Engineer: The target is a DUF6894 domain-containing protein from Sphingomonadaceae. The site mixes acidic, basic and small polar helix residues with greasy side chains on neighbouring strands. How does a nanobody satisfy both chemistries?

Target sequence: MARYLLHLHNRTGHTRDDEGLDLPDVAAARDEAIRSIRSILSSEILEGQMDLDGRIDICGEDGETLAVVRFSEAVQLKAEA

Starting nanobody: QVQLVESGGGLVQAGASLRLSCAASGSSSLGSPDIMGWYRQAPGKQRELVAAIHLRYGNTNYADSVKGRFTISRDRAKNMVYLQMNSLKPEDTAVYYCNFVWFTLDGAYDSWGQGTQVTVSS

Backbone model:
């Protein structure tokens, strides 16, 4: 168990996750980042937008970046044939 | 099993204010919700989004009809959401529903409150 901070970076800026989460490992933190990105994109769709230009930086409490999950990693887009 | 409980509805005069609150009771294996929000439904109309907020990041979105008058906020530690409704109009009369959404790797799940009546008389 360690505390992970999932900082959001998108086209409009940087939103810090100062509270963070206690998670078993970095793999669990990546799963949290994926679901968070999906929730963010679902809110954008309500306004008719989906901006995939973004990422979540997974950091330790010391400020070290442990992993990065880009928005495009969290969804699969299927084009109309 | 999570149950959402709204409070703060009532009957008021046009121009007045109300504050709605919504809290989760019980427990959920899904943890904290990702998105919390308020929807409303007036008689004969479809349920519409009023406001939503992201629990972790605080991002908000509002229906155009309430921008500048309503403010959504949350308490991340308590998994609570609030709606401050100022400058109320008769057109705001509706049943207001609290909605919490959890995203998982396999999909999304939500829960709804029973609704609280807001009535604005002219």
């Amino acid at each position: 168990m360690a505390r992970y901070l999932l900082h959001l970076h998108n086209r409009t800026g940087h939103t810090r996750d100062d509270e963070g989460l206690d998670l078993p490992d970095v793999a669990a933190a990546r799963d949290e980042a994926i679901r968070s990105i999906r929730s963010i994109l679902s809110s954008e769709i309500l306004e008719g937008q989906m901006d995939l230009d973004g990422r979540i930086d997974i950091c330790g409490e010391d400020g070290e970046t442990l992993a990065v999950v880009r928005f495009s990693e969290a969804v699969q887009l299927k084009a109309e044939a | 099993q999570v149950q959402l409980v709204e409070s703060g509805g009532g009957l008021v005069q046009a121009g007045a204010s109300l504050r709605l609150s919504c809290a989760a009771s019980g427990s959920s294996s899904l943890g904290s919700p990702d998105i919390m929000g308020w929807y409303r439904q007036a008689p004969g109309k479809q349920r519409e989004l009023v406001a939503a907020i992201h629990l972790r990041y605080g991002n908000t979105n509002y229906a155009d009809s309430v921008k500048g008058r309503f403010t959504i906020s949350r308490d991340r530690a308590k998994n609570m959401v609030y709606l401050q409704m100022n400058s109320l109009k008769p057109e705001d009369t509706a049943v207001y529903y609290c909605n919490f959404v959890w995203f998982t790797l396999d999909g999304a799940y939500d829960s709804w409150g029973q609704g609280t009546q807001v009535t604005v008389s002219s």

Analyst: Every structure and outcome here is a model's prediction, with no binding measurements behind it. Numbering runs sequentially along each chain, without an antibody scheme. The best design so far serves as the parent sequence. Replaced residues are always the binder's, and the partners they touch are the target's.

Engineer: Trial 1 combines S32N, Y57W and F103M. What do the originals do?

Analyst: S32 in CDR1 grazes target R35. Y57 in CDR2 hydrogen-bonds to the L6 backbone and packs against L8, T15 and I40. F103 in CDR3 rests on R38, S39 and S42, its backbone bonding to R35. The variant ranks far worse, with no reliable pose. Tryptophan may overfill the tyrosine's space, but no replacement is isolated.

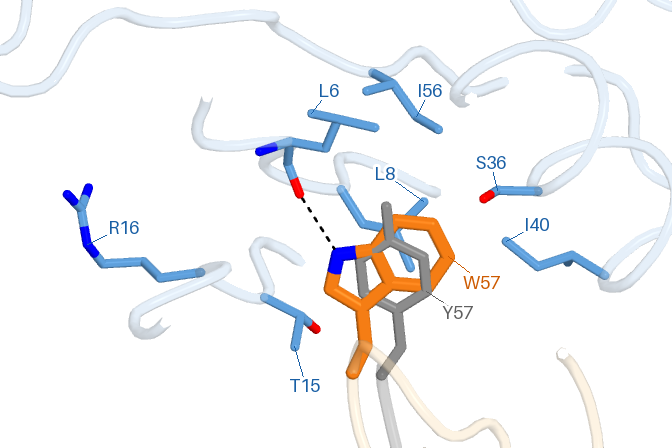
Y57W near target L6, L8, T15 and I40, with the old side chain gray, the new one orange and target residues blue. Here and below, any dashes link polar atoms that lie close in one sampled model; the text follows the consensus of the predictions, so the two can differ.

Engineer: Trial 2 tries D34G, R56K, Y57L and L105I.

Analyst: D34 forms a salt bridge with target R35, and R56 with E32. Y57 reaches the strands, while L105 lies against D31 and I34. The predicted effect is strongly negative, leaving no convincing placement. Disturbing several polar anchors together may be too much.

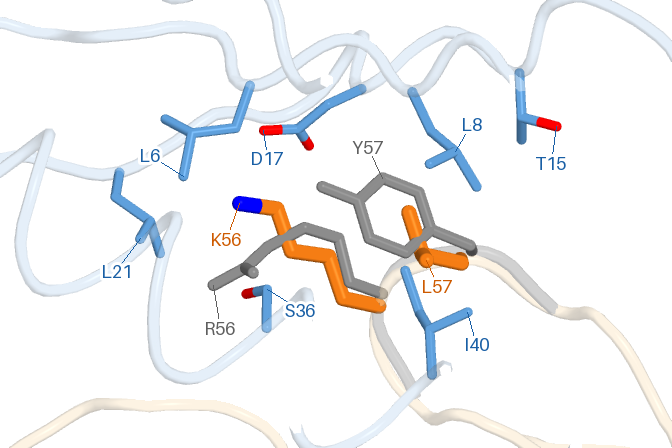
Y57L and R56K near target L6, L8, D17 and S36.

Engineer: What about L105D alone, in trial 3?

Analyst: Besides its packing, L105 makes a backbone hydrogen bond to target R38. The design comes out behind in the prediction. D105 pairs with R35, but binder D34 loses that salt bridge and F103 loses its backbone bond. The aspartate apparently trades one charge pair for another while giving up packing.

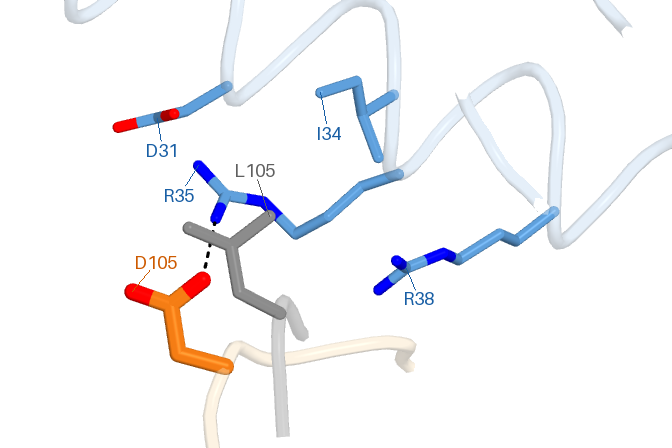
L105D beside target D31, I34, R35 and R38.

Engineer: Trial 4 makes P33S, I35S, F103I and L105P.

Analyst: P33 has no steady partner, I35 touches target S39, and F103 and L105 cover the helix. The modelled interface deteriorates sharply, and no dependable pose emerges. Lost packing or a proline-distorted CDR3 could be responsible.

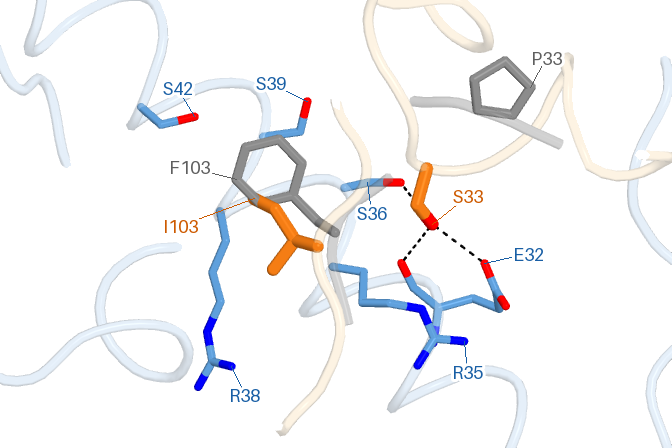
F103I and P33S near target R35, R38 and S39.

Engineer: And F103V by itself, for trial 5?

Analyst: The ring covers target R38, S39 and S42. The ranking is essentially unchanged, so the parent sequence stays. Valine loses S42 but keeps the other two and the backbone bond to R35, suggesting that the full ring is dispensable here.

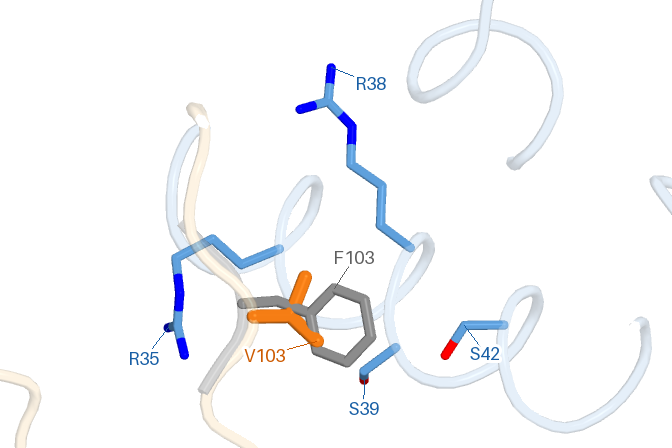
F103V against target R35, R38, S39 and S42.

Engineer: Trial 6 is N59L, in CDR2.

Analyst: N59 only brushes target L8. The modelled interaction gets stronger, and this becomes the parent sequence. Leucine packs against L8 and I40, while binder Y57 gains contact with I56 and binder N61 hydrogen-bonds to E47. Leucine probably fills this greasy patch better than the small amide.

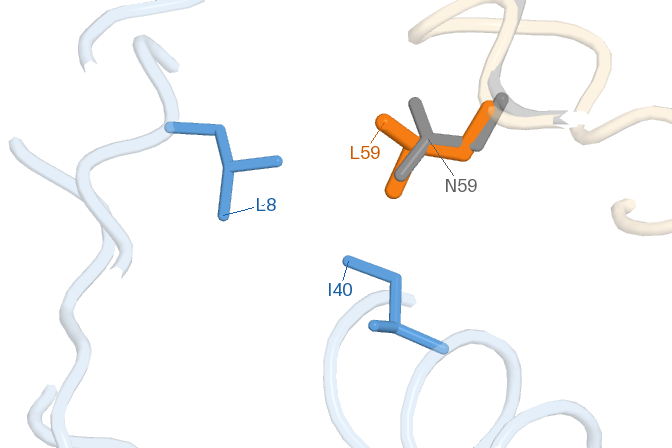
N59L beside target L8 and I40.

Engineer: Trial 7 revisits that position with L59H.

Analyst: Leucine sits on target L8 and I40. The prediction comes out about level, and leucine is kept. Histidine merely skims L8 and T15, but binder R56 and R76 gain contacts with L6 and the G20 backbone. These may compensate, so leucine's packing seems not to be essential.

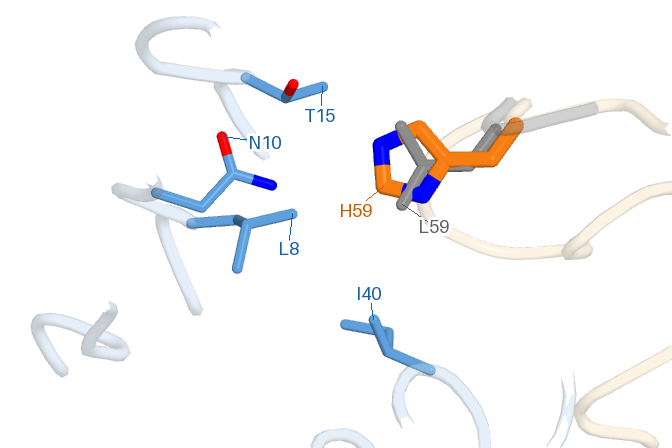
L59H near target L8, N10, T15 and I40.

Engineer: How does trial 8 fare, with D34Y, Y57F and F103I?

Analyst: D34 pairs with target R35, Y57 bonds to the L6 backbone, and F103 lies along the helix. It ranks far worse. Y34 hydrogen-bonds to E32 and R35 but cannot form the salt bridge. F57 still packs but lacks the hydroxyl and the L6 bond, and I103 loses the backbone bond to R35. The new contacts apparently cannot offset those losses.

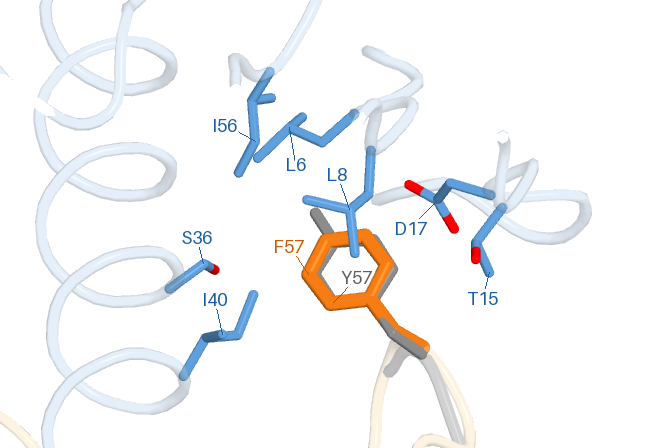
Y57F among target L6, L8, T15, I40 and I56.

Engineer: Trial 9 brings R56N, Y57A and T104P.

Analyst: R56 engages target D17, E32 and S36, Y57 spans the greasy patch, and T104 grazes R35 and R38. The design falls far behind in the prediction, without a trustworthy pose. Removing both a charge and a ring from CDR2 is a plausible cause, though proline may contribute.

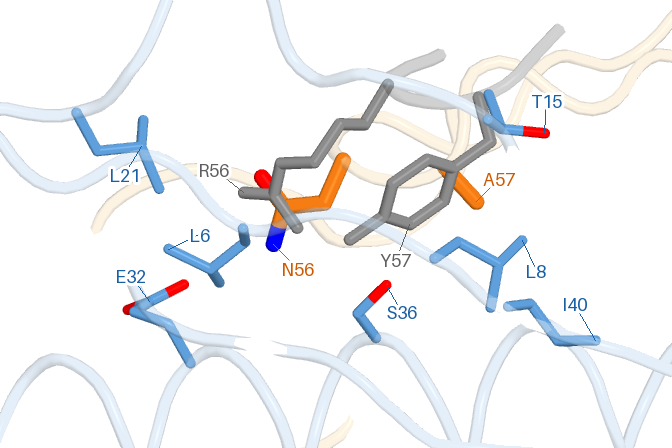
Y57A and R56N near target L6, L8, E32 and S36.

Engineer: Trial 10 has R56Q, L59Y and T104H.

Analyst: R56 pairs with target E32, L59 meets L8 and I40, and T104 is peripheral. The modelled interaction gets much weaker, and the placement is uncertain. Glutamine cannot supply the charge, and two added rings might crowd the site.

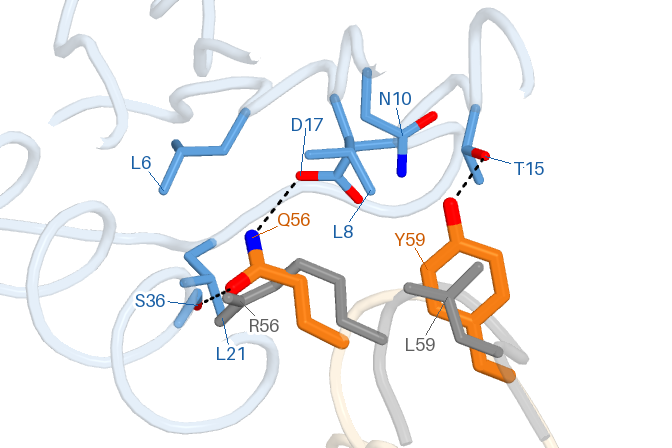
R56Q and L59Y near target L8, D17 and S36.

Engineer: What happens in trial 11, with P33S, A52G, H54N and L105D?

Analyst: P33 and A52 lack steady partners, H54 hydrogen-bonds to target S39, and L105 touches D31, I34, R35 and R38. The modelled interface improves, and all four carry forward. S33 packs on R35 and bonds to S39 through its backbone, N54 barely reaches the target, and D105 pairs with R35. Binder S32 gains hydrogen bonds to E32 and S36. Since L105D alone ranks worse in trial 3, context seems to matter; perhaps removing proline lets CDR1 settle onto the helix.

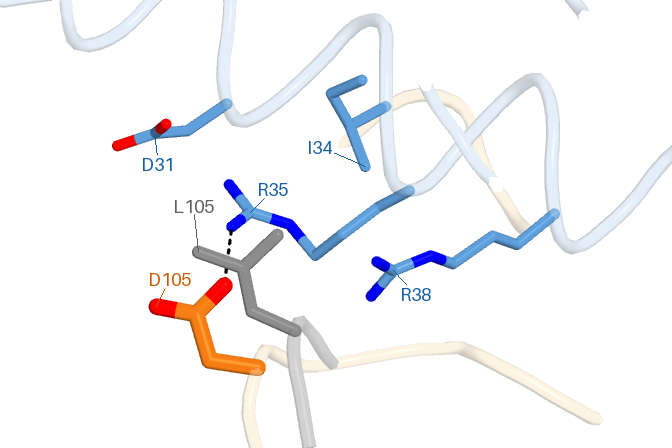
L105D near target D31, I34, R35 and R38.

Engineer: Trial 12 applies R56S, N61H, F103H and D105A.

Analyst: R56 now pairs with target D17, and D105 with R35. N61 touches E47, and F103 covers R35, R38 and S39. The predicted effect is heavily negative. H61 packs on S43 and E47, but S56 loses contact, while H103 and A105 scarcely reach the helix. Losing both salt bridges probably contributes.

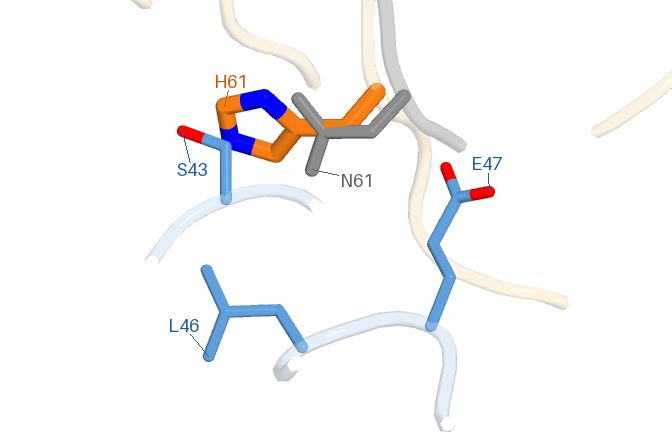
N61H beside target S43, L46 and E47.

Engineer: Trial 13 is the single replacement L30S.

Analyst: L30, in CDR1, only just reaches target L21. The variant ranks worse. S30 has no steady partner, binder S32 loses hydrogen bonds to E32 and S36, and binder R56 switches from D17 to E32. The leucine may help position the loop.

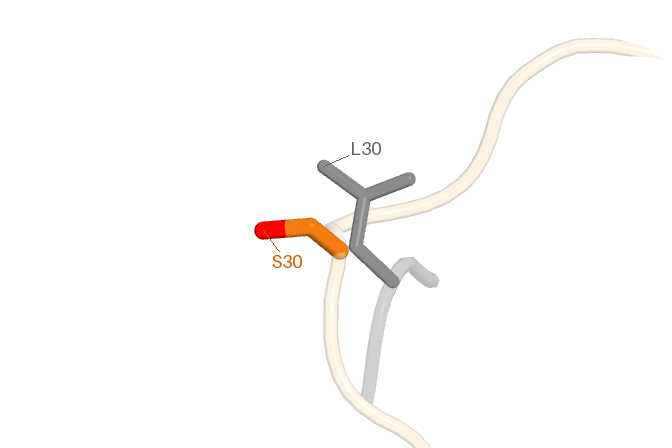
L30S, with no target residue close enough to be drawn.

Engineer: Trial 14 introduces G31W, I35H, L59D and F103H.

Analyst: G31 skims target L21 and E32, I35 touches S39, L59 meets L8 and I40, and F103 covers the helix. The modelled interface deteriorates badly, with no credible pose. Bulk in CDR1 or a charge against the greasy patch could explain it.

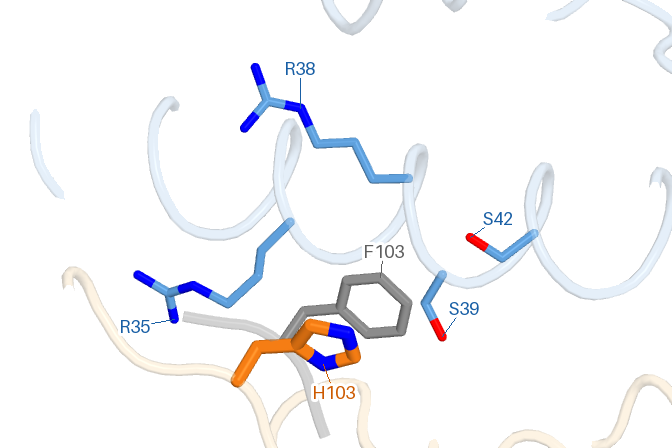
F103H near target R35, R38, S39 and S42.

Engineer: And trial 15, with S29T, V101R and Y109E?

Analyst: None of these positions, one in CDR1 and two in CDR3, steadily touches the target. The design comes out ahead in the prediction and becomes the parent sequence. The new residues make no steady contacts either, and binder S32 loses a bond to target S36, so the contacts don't explain the gain.

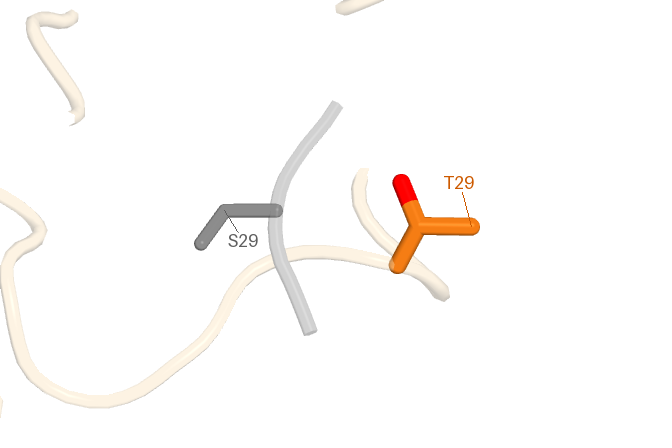
S29T, with no target residue near enough to be drawn.

Engineer: Trial 16 tries G31F, F103L and T104P.

Analyst: G31 grazes target L21 and E32, F103 rests on R38, S39 and S42, and T104 brushes R35. The modelled interaction weakens greatly. F31 and P104 find no steady partner, L103 keeps only S39, and binder S32 loses its hold on E32. Replacing glycine may reshape CDR1, though the CDR3 changes could matter too.

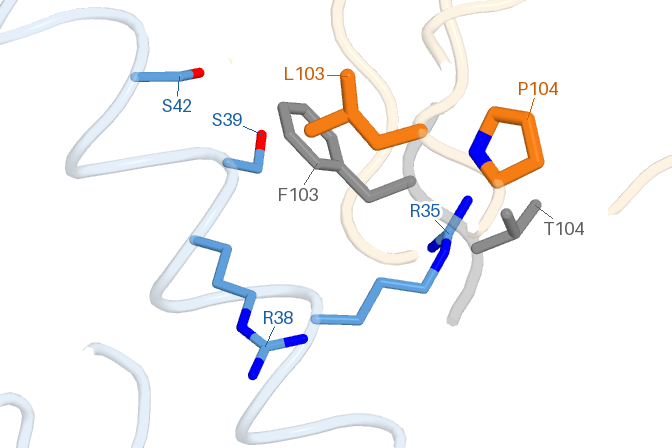
F103L and T104P near target R35, R38, S39 and S42.

Engineer: Trial 17 makes R56G, F103Y and T104V.

Analyst: R56 pairs with target D17, packs on L21 and bonds to the G20 backbone. F103 lies on the helix, with T104 at its edge. This ranks far worse and yields no reliable pose. Glycine removes all of arginine's reach, a likely but unisolated cause.

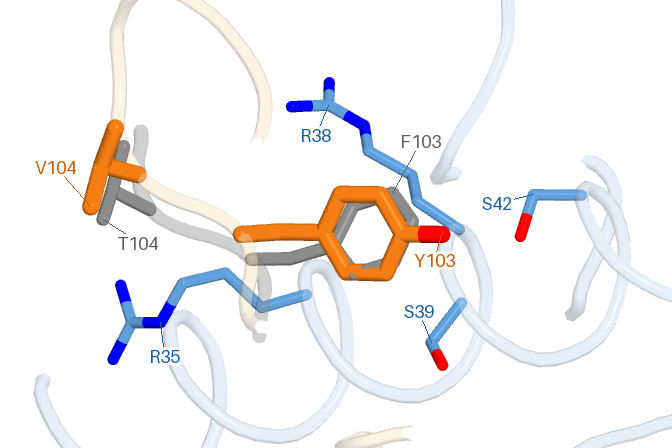
F103Y and T104V beside target R35, R38, S39 and S42.

Engineer: Which design is best overall?

Analyst: That of trial 15, which ranks far better than the start and has a confidently predicted interface. It carries S29T, P33S, A52G, H54N, N59L, V101R, L105D and Y109E.

Final sequence: QVQLVESGGGLVQAGASLRLSCAASGSSTLGSSDIMGWYRQAPGKQRELVAGINLRYGLTNYADSVKGRFTISRDRAKNMVYLQMNSLKPEDTAVYYCNFRWFTDDGAEDSWGQGTQVTVSS

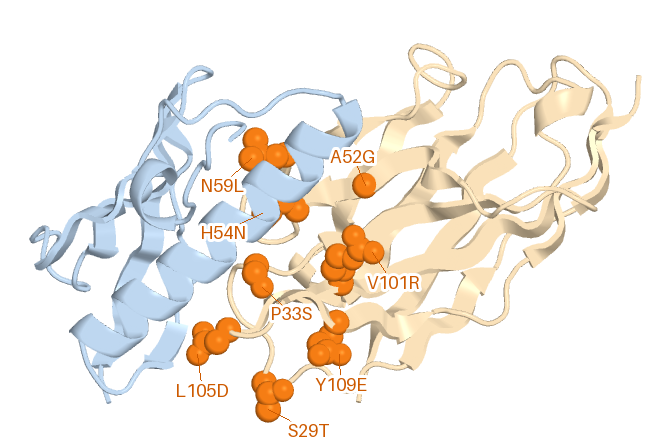
The whole final complex, with the target pale blue, the binder pale orange and side chains that differ from the start as orange spheres.

Engineer: So what does this target want from a binder?

Analyst: The predictions favor a tyrosine at binder position 57, packing on target L8, T15 and I40 and bonding to the L6 backbone, with leucine or histidine nearby at 59. Binder arginines 56 and 76 meet target D17 and E19. On the helix, serines 32 and 33 hydrogen-bond to target E32, S36 and S39, and a hydrophobic residue at 103 covers R38 and S39. Aspartate 105 pairs with target R35, but is favored only alongside other replacements.

The predictions argue against L30S, and against combinations that replace binder R56 or Y57, put a large ring at 31 or put proline at 104 or 105. Those combinations change several residues at once, so each individual warning remains an inference.